The target, a glutaredoxin-like protein, has this sequence: MLWLQGNSMPLARSAFGLFLRNCSASKTTLPVLTLFTKDPCPLCDEAKEVLKPYKNRFILQEVNITLPENSVWYERYKFDIPVFHLNGQFLMMHRVNTSKLEKQLLKLEQQSTGG

The starting binder is an antibody Fv: VH: EVQLVESGGGLVQPGGSLRLSCAASGFKLGFIQMNWVRQAPGKGLEWVGEIEDEDPEVTTHYAESVKGRFTISRDDSKNSLYLQMNSLKTEDTAVYYCARLVGIGYSGDDHHGAKIPWGQGTTVTVSS VL: DIVMTQTPLSLSVTPGQPASISCKSSQSLVDDDGYNELNWVLQKPGQSPQRLIYEASYRDSGVPDRFSGSGSGTDFTLKISRVEAEDVGVYYCMQILELTTFGQGTKLEIK

This is the structural model for those sequences.
Amino acid sequence: MLWLQGNSMPLARSAFGLFLRNCSASKTTLPVLTLFTKDPCPLCDEAKEVLKPYKNRFILQEVNITLPENSVWYERYKFDIPVFHLNGQFLMMHRVNTSKLEKQLLKLEQQSTGG
Amino acid sequence: EVQLVESGGGLVQPGGSLRLSCAASGFKLGFIQMNWVRQAPGKGLEWVGEIEDEDPEVTTHYAESVKGRFTISRDDSKNSLYLQMNSLKTEDTAVYYCARLVGIGYSGDDHHGAKIPWGQGTTVTVSS
Amino acid sequence: DIVMTQTPLSLSVTPGQPASISCKSSQSLVDDDGYNELNWVLQKPGQSPQRLIYEASYRDSGVPDRFSGSGSGTDFTLKISRVEAEDVGVYYCMQILELTTFGQGTKLEIK
Repeated sequence: MLWLQGNSMPLARSAFGLFLRNCSASKTTLPVLTLFTKDPCPLCDEAKEVLKPYKNRFILQEVNITLPENSVWYERYKFDIPVFHLNGQFLMMHRVNTSKLEKQLLKLEQQSTGG
Repeated sequence: EVQLVESGGGLVQPGGSLRLSCAASGFKLGFIQMNWVRQAPGKGLEWVGEIEDEDPEVTTHYAESVKGRFTISRDDSKNSLYLQMNSLKTEDTAVYYCARLVGIGYSGDDHHGAKIPWGQGTTVTVSS
Repeated sequence: DIVMTQTPLSLSVTPGQPASISCKSSQSLVDDDGYNELNWVLQKPGQSPQRLIYEASYRDSGVPDRFSGSGSGTDFTLKISRVEAEDVGVYYCMQILELTTFGQGTKLEIK
């Protein structure tokens, strides 16, 4: 509840990490990578293994789509997990696309390195 | 039941316009990359264009043969995909399909990607 | 644009015999993560297309195991180990690495 209302739609919609709106971005301000998942999800487990080299470049938040509070996400993604959002925006599904992830992380890191 | 249903085809004169619809049921179009594919009478399949969400906006791409004349859009409230066709030519005569071309199928218990069958198509005839 | 070339364009096969269809792309279909972005699609007479194979070699759910895909990079093959009457139709390879393009199609008929 608290996190959902504190963040705008594009940046923290799903698992709502707190985005620090009042700070200049820095290298320690990590983007939020949201994984839409369920238990069990073998493809989700495989995706998390692929993500390990990147663990220090984002905050991973998991959203279990089968929970009652996540029914909107269940109806949207039930055939497509794992699904990933980056700062609330859809990024990729089914498997980690490391090229796409690297491109977007670099873009955000450059934006967050202000002076 | 997961399904795609195309509509809006018909007979139109060269230079005319037509708007095709694709209604999805049993799943949400959402951020799914969706495509239009056409097939002229007696010919093979030809990709027309795609729509997908990319950071941060919706992106469309088109085959060179239709670029500048066709526009793909999506309406999430109606769970529908559209193809606006302008400046139609006789070579645009075809059956038009909406389809999900990207996605993996998996035999695991809980993964159901790539279960969306193609629709039956809608016929566009461009003739004087 | 990635050009997809299929051979043969037409194939007539005695029931129970194998069939093989070649697909060549004008450039590598391997993505940055090592997957071949090549699908095989079948259109049976009077029906809409349906996907058979994705990522060059993985069968979709419900596709008989007599269908197999192989290859990597620019050269791909679809094989049917024992052709049955229900296998008639037009087979297309298609790439989804850079936009989407189809091969010309291979019409399979029963002799």

All structures here are modelled, and every verdict on binding comes from calculation rather than experiment. Binder residues carry H: for the heavy chain or L: for the light chain, while target residues have no prefix. Numbering runs sequentially along each chain.

The site spans helices, strands and loops. At the start, the heavy chain rests against L43, R76, Y77, F79, F90, H94 and R95, with salt bridges from H:R100 to D80 and from H:E54 to K100. The light chain holds R95 through L:Y35 and L:E55, and hydrogen-bonds to T98 and S99. This design is the current lead until a candidate outranks it.

Does F to Y at position H:31, in CDR-H1, help or hurt predicted binding? Neither. Both rings lie against Y77 and F90, so the added hydroxyl seems to offer little. H:K28 loses touch with R76, and the current lead stays.

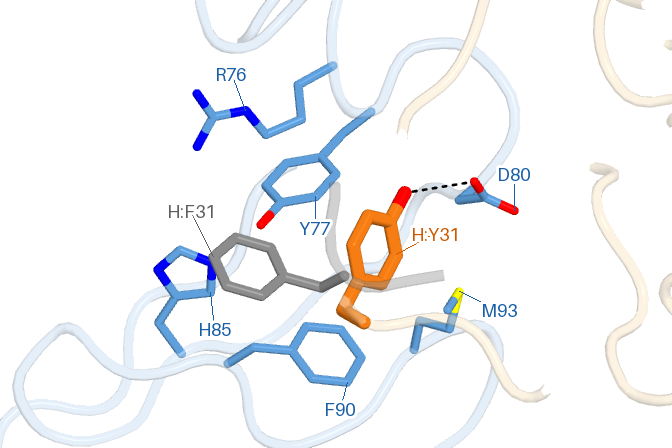
F to Y at position H:31 near Y77 and F90, with the old side chain gray, the new one orange and target residues blue. Each close-up shows one of several predicted models, with close polar atoms joined by dashes; a bond that most other predictions lack is treated as absent in the text.

Is the binder predicted to bind better with P to F at position H:56, in CDR-H2? Yes, better. Proline has no lasting contact, whereas phenylalanine settles against L86, Q89, F90, L91 and Q104, probably burying nonpolar surface on the target's strands. The pose shifts too: H:D53 meets F90 and H:D55 forms a salt bridge with K103, while H:E54 gives up its bridge to K100. This candidate becomes the current lead.

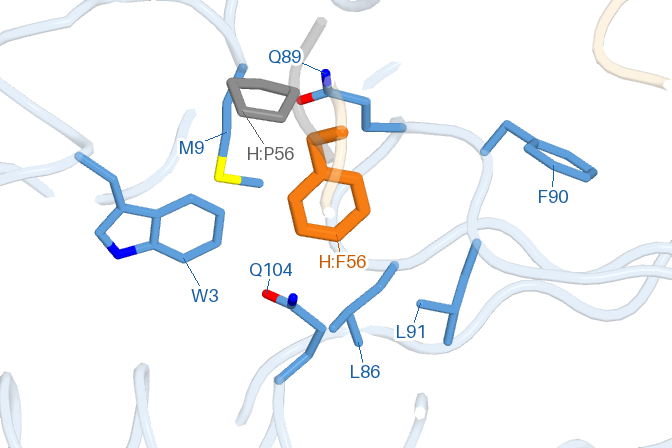
P to F at position H:56, with L86, Q89, F90, L91 and Q104.

True or false: with Y to N at position L:58, in CDR-L2, predicted binding falls below that of the current lead. False; it improves. Neither residue holds a steady contact with the target, and H:G113 and H:A114 lose backbone hydrogen bonds to F79, so the contacts do not explain the gain. The substitution is carried forward.

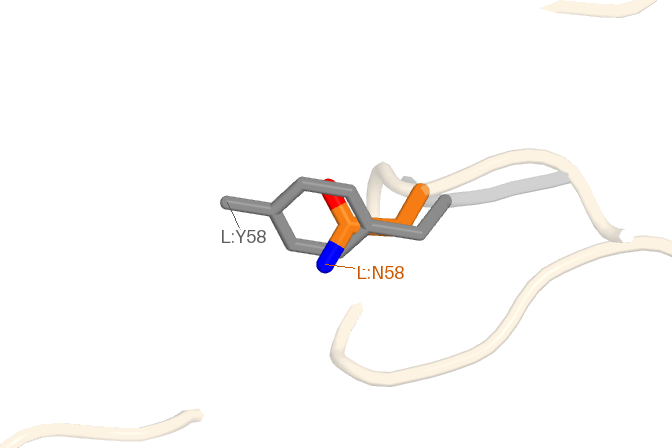
Y to N at position L:58, with no target residue near enough to draw.

Does R to F at position H:100, in CDR-H3, help or hurt? It hurts predicted binding badly. Arginine makes a salt bridge with D80 and a hydrogen bond to H94; phenylalanine merely leans on H94. The ring probably leaves D80 without a charged partner, and a new contact between H:D110 and P42 does not compensate. Arginine stays.

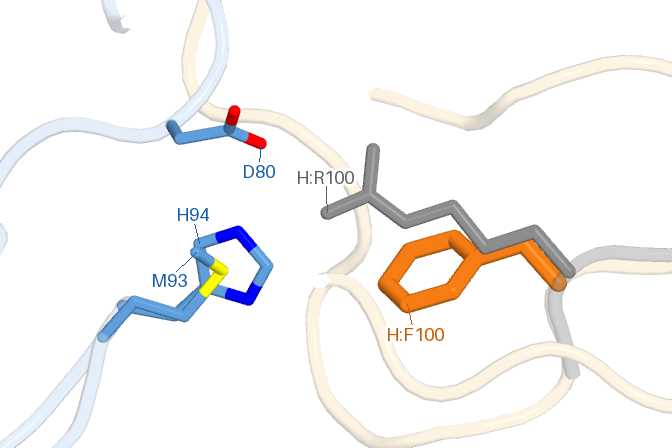
R to F at position H:100, with D80, M93 and H94.

Does modelled binding improve with F to L at position H:56, in CDR-H2? No, it gets worse. Leucine still reaches Q89 and Q104 but lets go of F90 and L91. Being hydrophobic is apparently not enough here: the patch seems to need the breadth of the ring, which is retained.

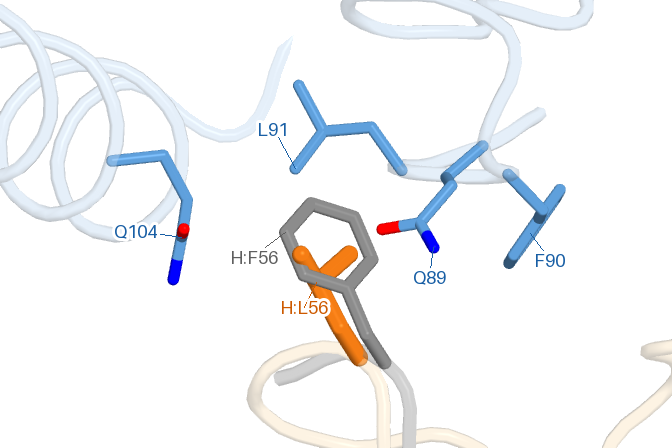
F to L at position H:56, with Q89, F90, L91 and Q104.

True or false: G to D at position H:105, in CDR-H3, leaves the binder behind the current lead. True, it is predicted to bind less well. Glycine grazes F79 and H94, while aspartate finds no stable partner, although H:Y106 gains contact with L43. An unpaired charge or reduced backbone freedom could be the cost. Glycine is kept.

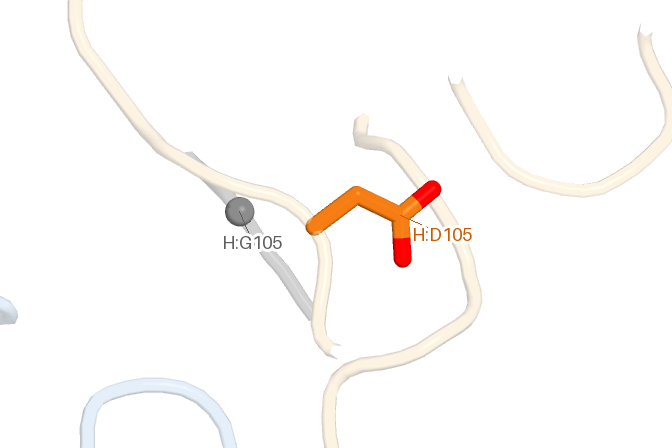
G to D at position H:105, with the old binder laid onto the new pose and no target residue near enough to draw.

Does I to V at position H:32, in CDR-H1, help or hurt computed binding? It hurts. Both side chains touch M93, but contacts change elsewhere. H:Y106 gains hydrogen bonds to the backbones of P40 and F79, and H:H112 meets P42, while packing is lost between H:F27 and F79, H:D53 and F90, and H:D55 and K103. Valine may fill the space less well, so isoleucine remains.

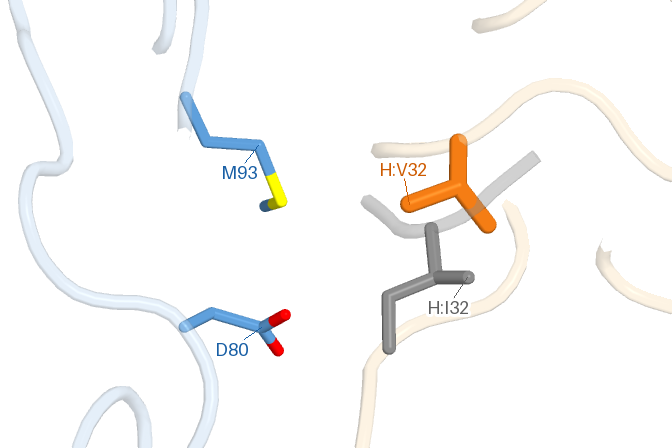
I to V at position H:32, with D80 and M93.

Is binding expected to be better with D to T at position H:55, in CDR-H2? No, worse. Aspartate forms a salt bridge with K103 and a hydrogen bond to Q104, whereas neutral threonine only brushes Q104. Neighboring H:F56 also slips off F90 and L91, suggesting that the grip on the target's helix helps seat the ring. The candidate is dropped.

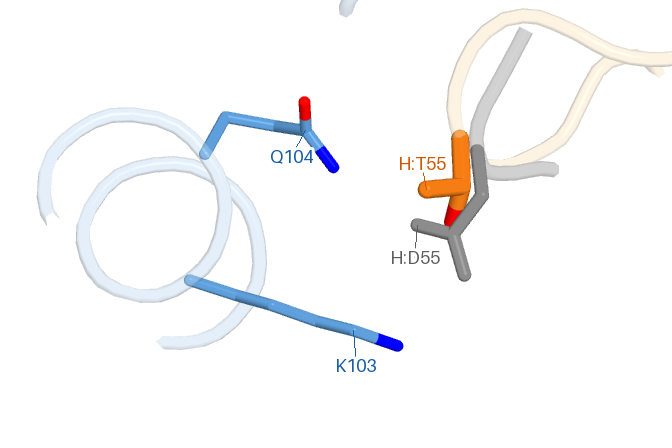
D to T at position H:55, with K103 and Q104.

True or false: with I to R at position H:32, in CDR-H1, the binder no longer matches the current lead. True, and the predicted loss is large. Arginine keeps the M93 contact and even adds a salt bridge to D80. However, D80 already pairs with H:R100, so another bulky positive side chain may crowd a spot better suited to a nonpolar one. The current lead stands.

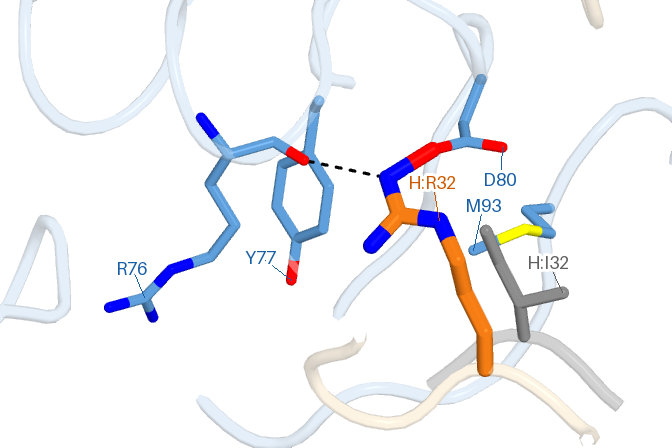
I to R at position H:32, with R76, Y77, D80 and M93.

Does E to Q at position L:55, in CDR-L2, help or hurt? In the model, it hurts. The salt bridge to R95 becomes a hydrogen bond, and new contacts from H:H111 and H:G113 to F79 do not make up the difference. Since the side chains are nearly the same shape, the negative charge is probably what matters. Glutamate stays.

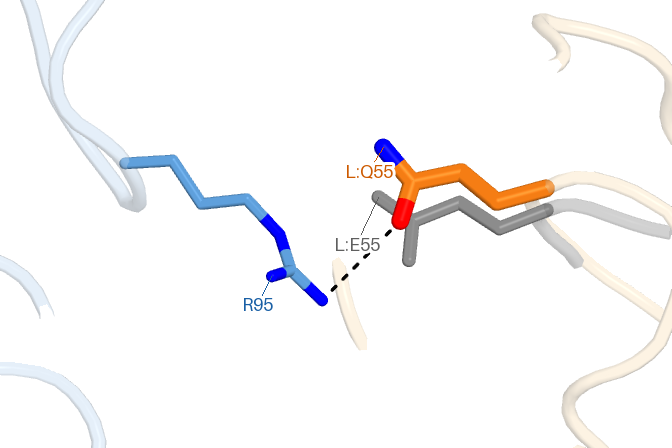
E to Q at position L:55, with R95.

Is the binder predicted to bind better with Y to W at position H:106, in CDR-H3? No, about the same. Tyrosine only skims F79 in this comparison, and tryptophan makes no lasting contact, so the larger ring seems to go unused. The substitution is not adopted.

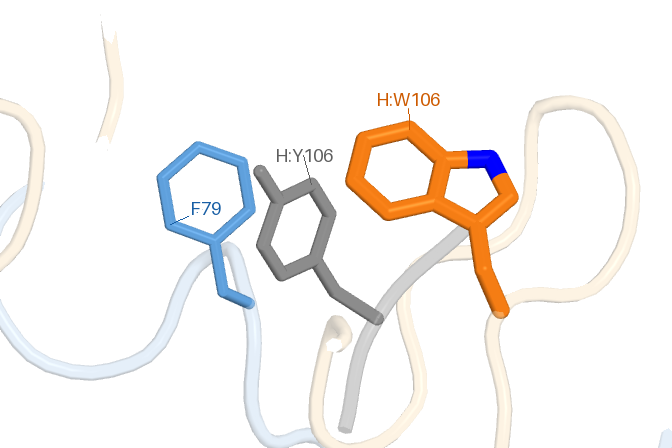
Y to W at position H:106, with F79.

True or false: I to L at position H:32, in CDR-H1, weakens predicted binding. True. Leucine also rests on M93, and H:Y106 picks up L43, so no lost contact explains the drop. Taken with valine and arginine, this suggests that the position prefers isoleucine's particular size and branching. The current lead is unchanged.

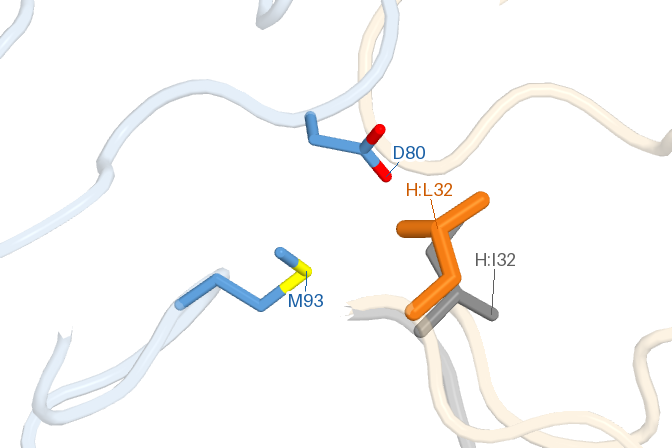
I to L at position H:32, with D80 and M93.

Does G to E at position H:30, in CDR-H1, help or hurt modelled binding? It helps. Glycine has no steady partner, while glutamate reaches R76 on a target helix and forms a salt bridge. That pairing appears to outweigh the packing lost between H:F27 and F79 and between H:D53 and F90. This candidate becomes the current lead.

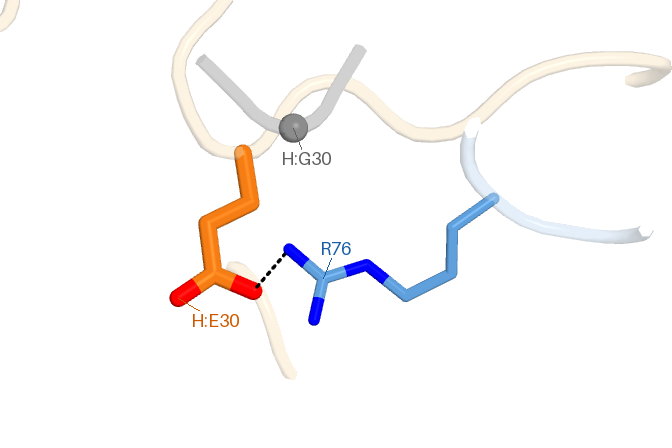
G to E at position H:30, with R76.

Does computed binding improve with G to L at position H:103, in CDR-H3? No, it gets worse. Despite its bulk, leucine makes only the glancing contact with H94 that glycine does. H:D53 regains F90, but H:F31 parts from R76. The side chain may constrain the loop without adding useful packing, and it is not kept.

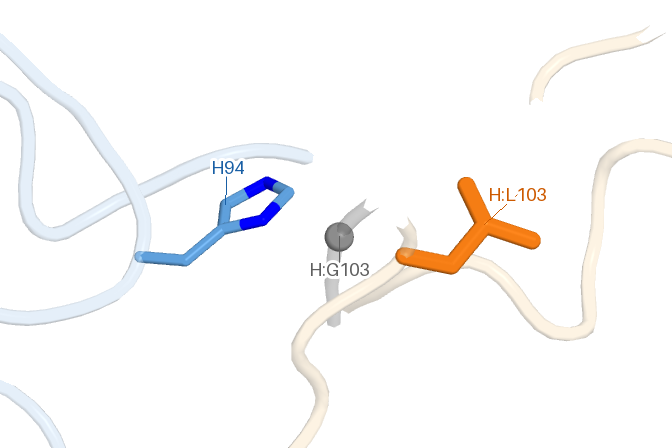
G to L at position H:103, with H94.

True or false: with Y to P at position L:35, in CDR-L1, the binder falls short of the current lead. True, it is predicted to bind far less well. Tyrosine both lies against R95 and hydrogen-bonds to it; proline keeps only the packing. L:D33 also loses its bond to the T98 backbone, perhaps because proline reshapes the loop. In the heavy chain, H:F31 leaves R76 and H:I32 leaves M93, though H:F27 and H:D53 return to F79 and F90. Tyrosine stays.

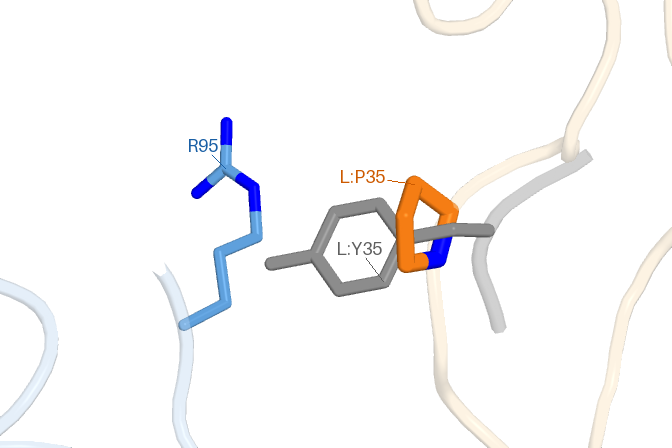
Y to P at position L:35, with R95.

Does N to Y at position L:58, restoring the original CDR-L2 residue, help or hurt predicted binding? Neither. Asparagine now brushes R95, and tyrosine has no steady contact. The earlier advantage of asparagine does not reappear, so it may be marginal or depend on the rest of the design. The current lead keeps asparagine.

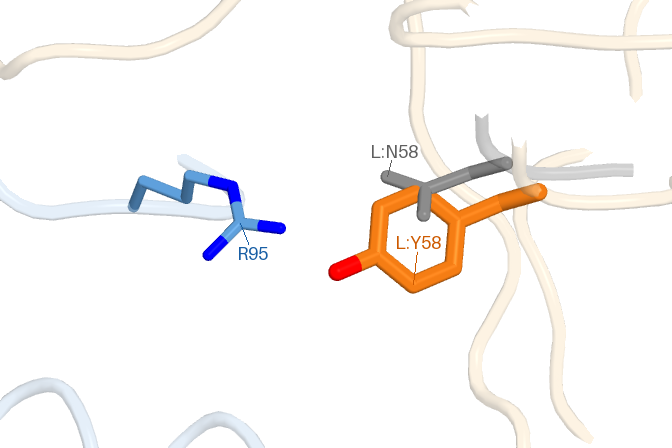
N to Y at position L:58, with R95.

Is the binder expected to bind better with G to I at position H:108, in CDR-H3? No, about the same. Where glycine has no lasting contact, isoleucine meets K38, I65, T66, Y74 and K78 and forms a backbone hydrogen bond with K78. H:Y106 also bonds to the I81 backbone, and H:D53 touches F90. Yet H:K28 and H:F31 lose R76 and H:I104 loses L43, so gains and losses may cancel. The substitution is not carried forward.

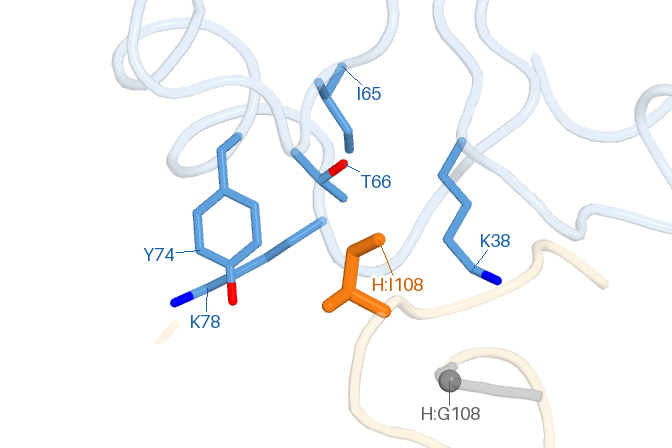
G to I at position H:108, with K38, I65, T66, Y74 and K78.

The best design overall combines P to F at position H:56, Y to N at position L:58 and G to E at position H:30. It is predicted to bind far better than the start, and its interface is modelled with confidence.

Its sequence is: VH: EVQLVESGGGLVQPGGSLRLSCAASGFKLEFIQMNWVRQAPGKGLEWVGEIEDEDFEVTTHYAESVKGRFTISRDDSKNSLYLQMNSLKTEDTAVYYCARLVGIGYSGDDHHGAKIPWGQGTTVTVSS VL: DIVMTQTPLSLSVTPGQPASISCKSSQSLVDDDGYNELNWVLQKPGQSPQRLIYEASNRDSGVPDRFSGSGSGTDFTLKISRVEAEDVGVYYCMQILELTTFGQGTKLEIK

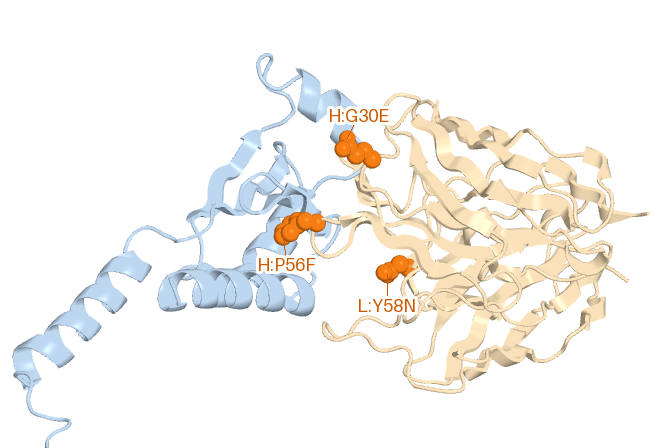
The whole final complex, with the target pale blue, the binder pale orange and the side chains that differ from the start as orange spheres.

Against this target, the predictions favor well-placed opposite charges: arginine at H:100 facing D80, and acidic side chains at H:30, H:55 and L:55 facing R76, K103 and R95 respectively. They also favor a broad aromatic ring at H:56 over F90 and L91, isoleucine at H:32 against M93, and tyrosine at L:35 to both cover and hydrogen-bond R95. Either phenylalanine or tyrosine serves at H:31, and the case for asparagine at L:58 is mixed.

In the final model, H:I104 lies against L43, H94 and R95, while L:D32 and L:D33 hydrogen-bond to S99 and T98, though no candidate tests these positions. H:Y106 sits against K38, P42, L43 and I81, but its contacts vary between models.

The predictions argue against removing the charges at H:55, H:100 or L:55, shrinking H:56, putting valine, leucine or especially arginine at H:32, or placing proline at L:35. They also prefer glycine to leucine at H:103 and to aspartate at H:105. New contacts alone, even a salt bridge, do not ensure better predicted binding, so each substitution has to be judged across the whole interface.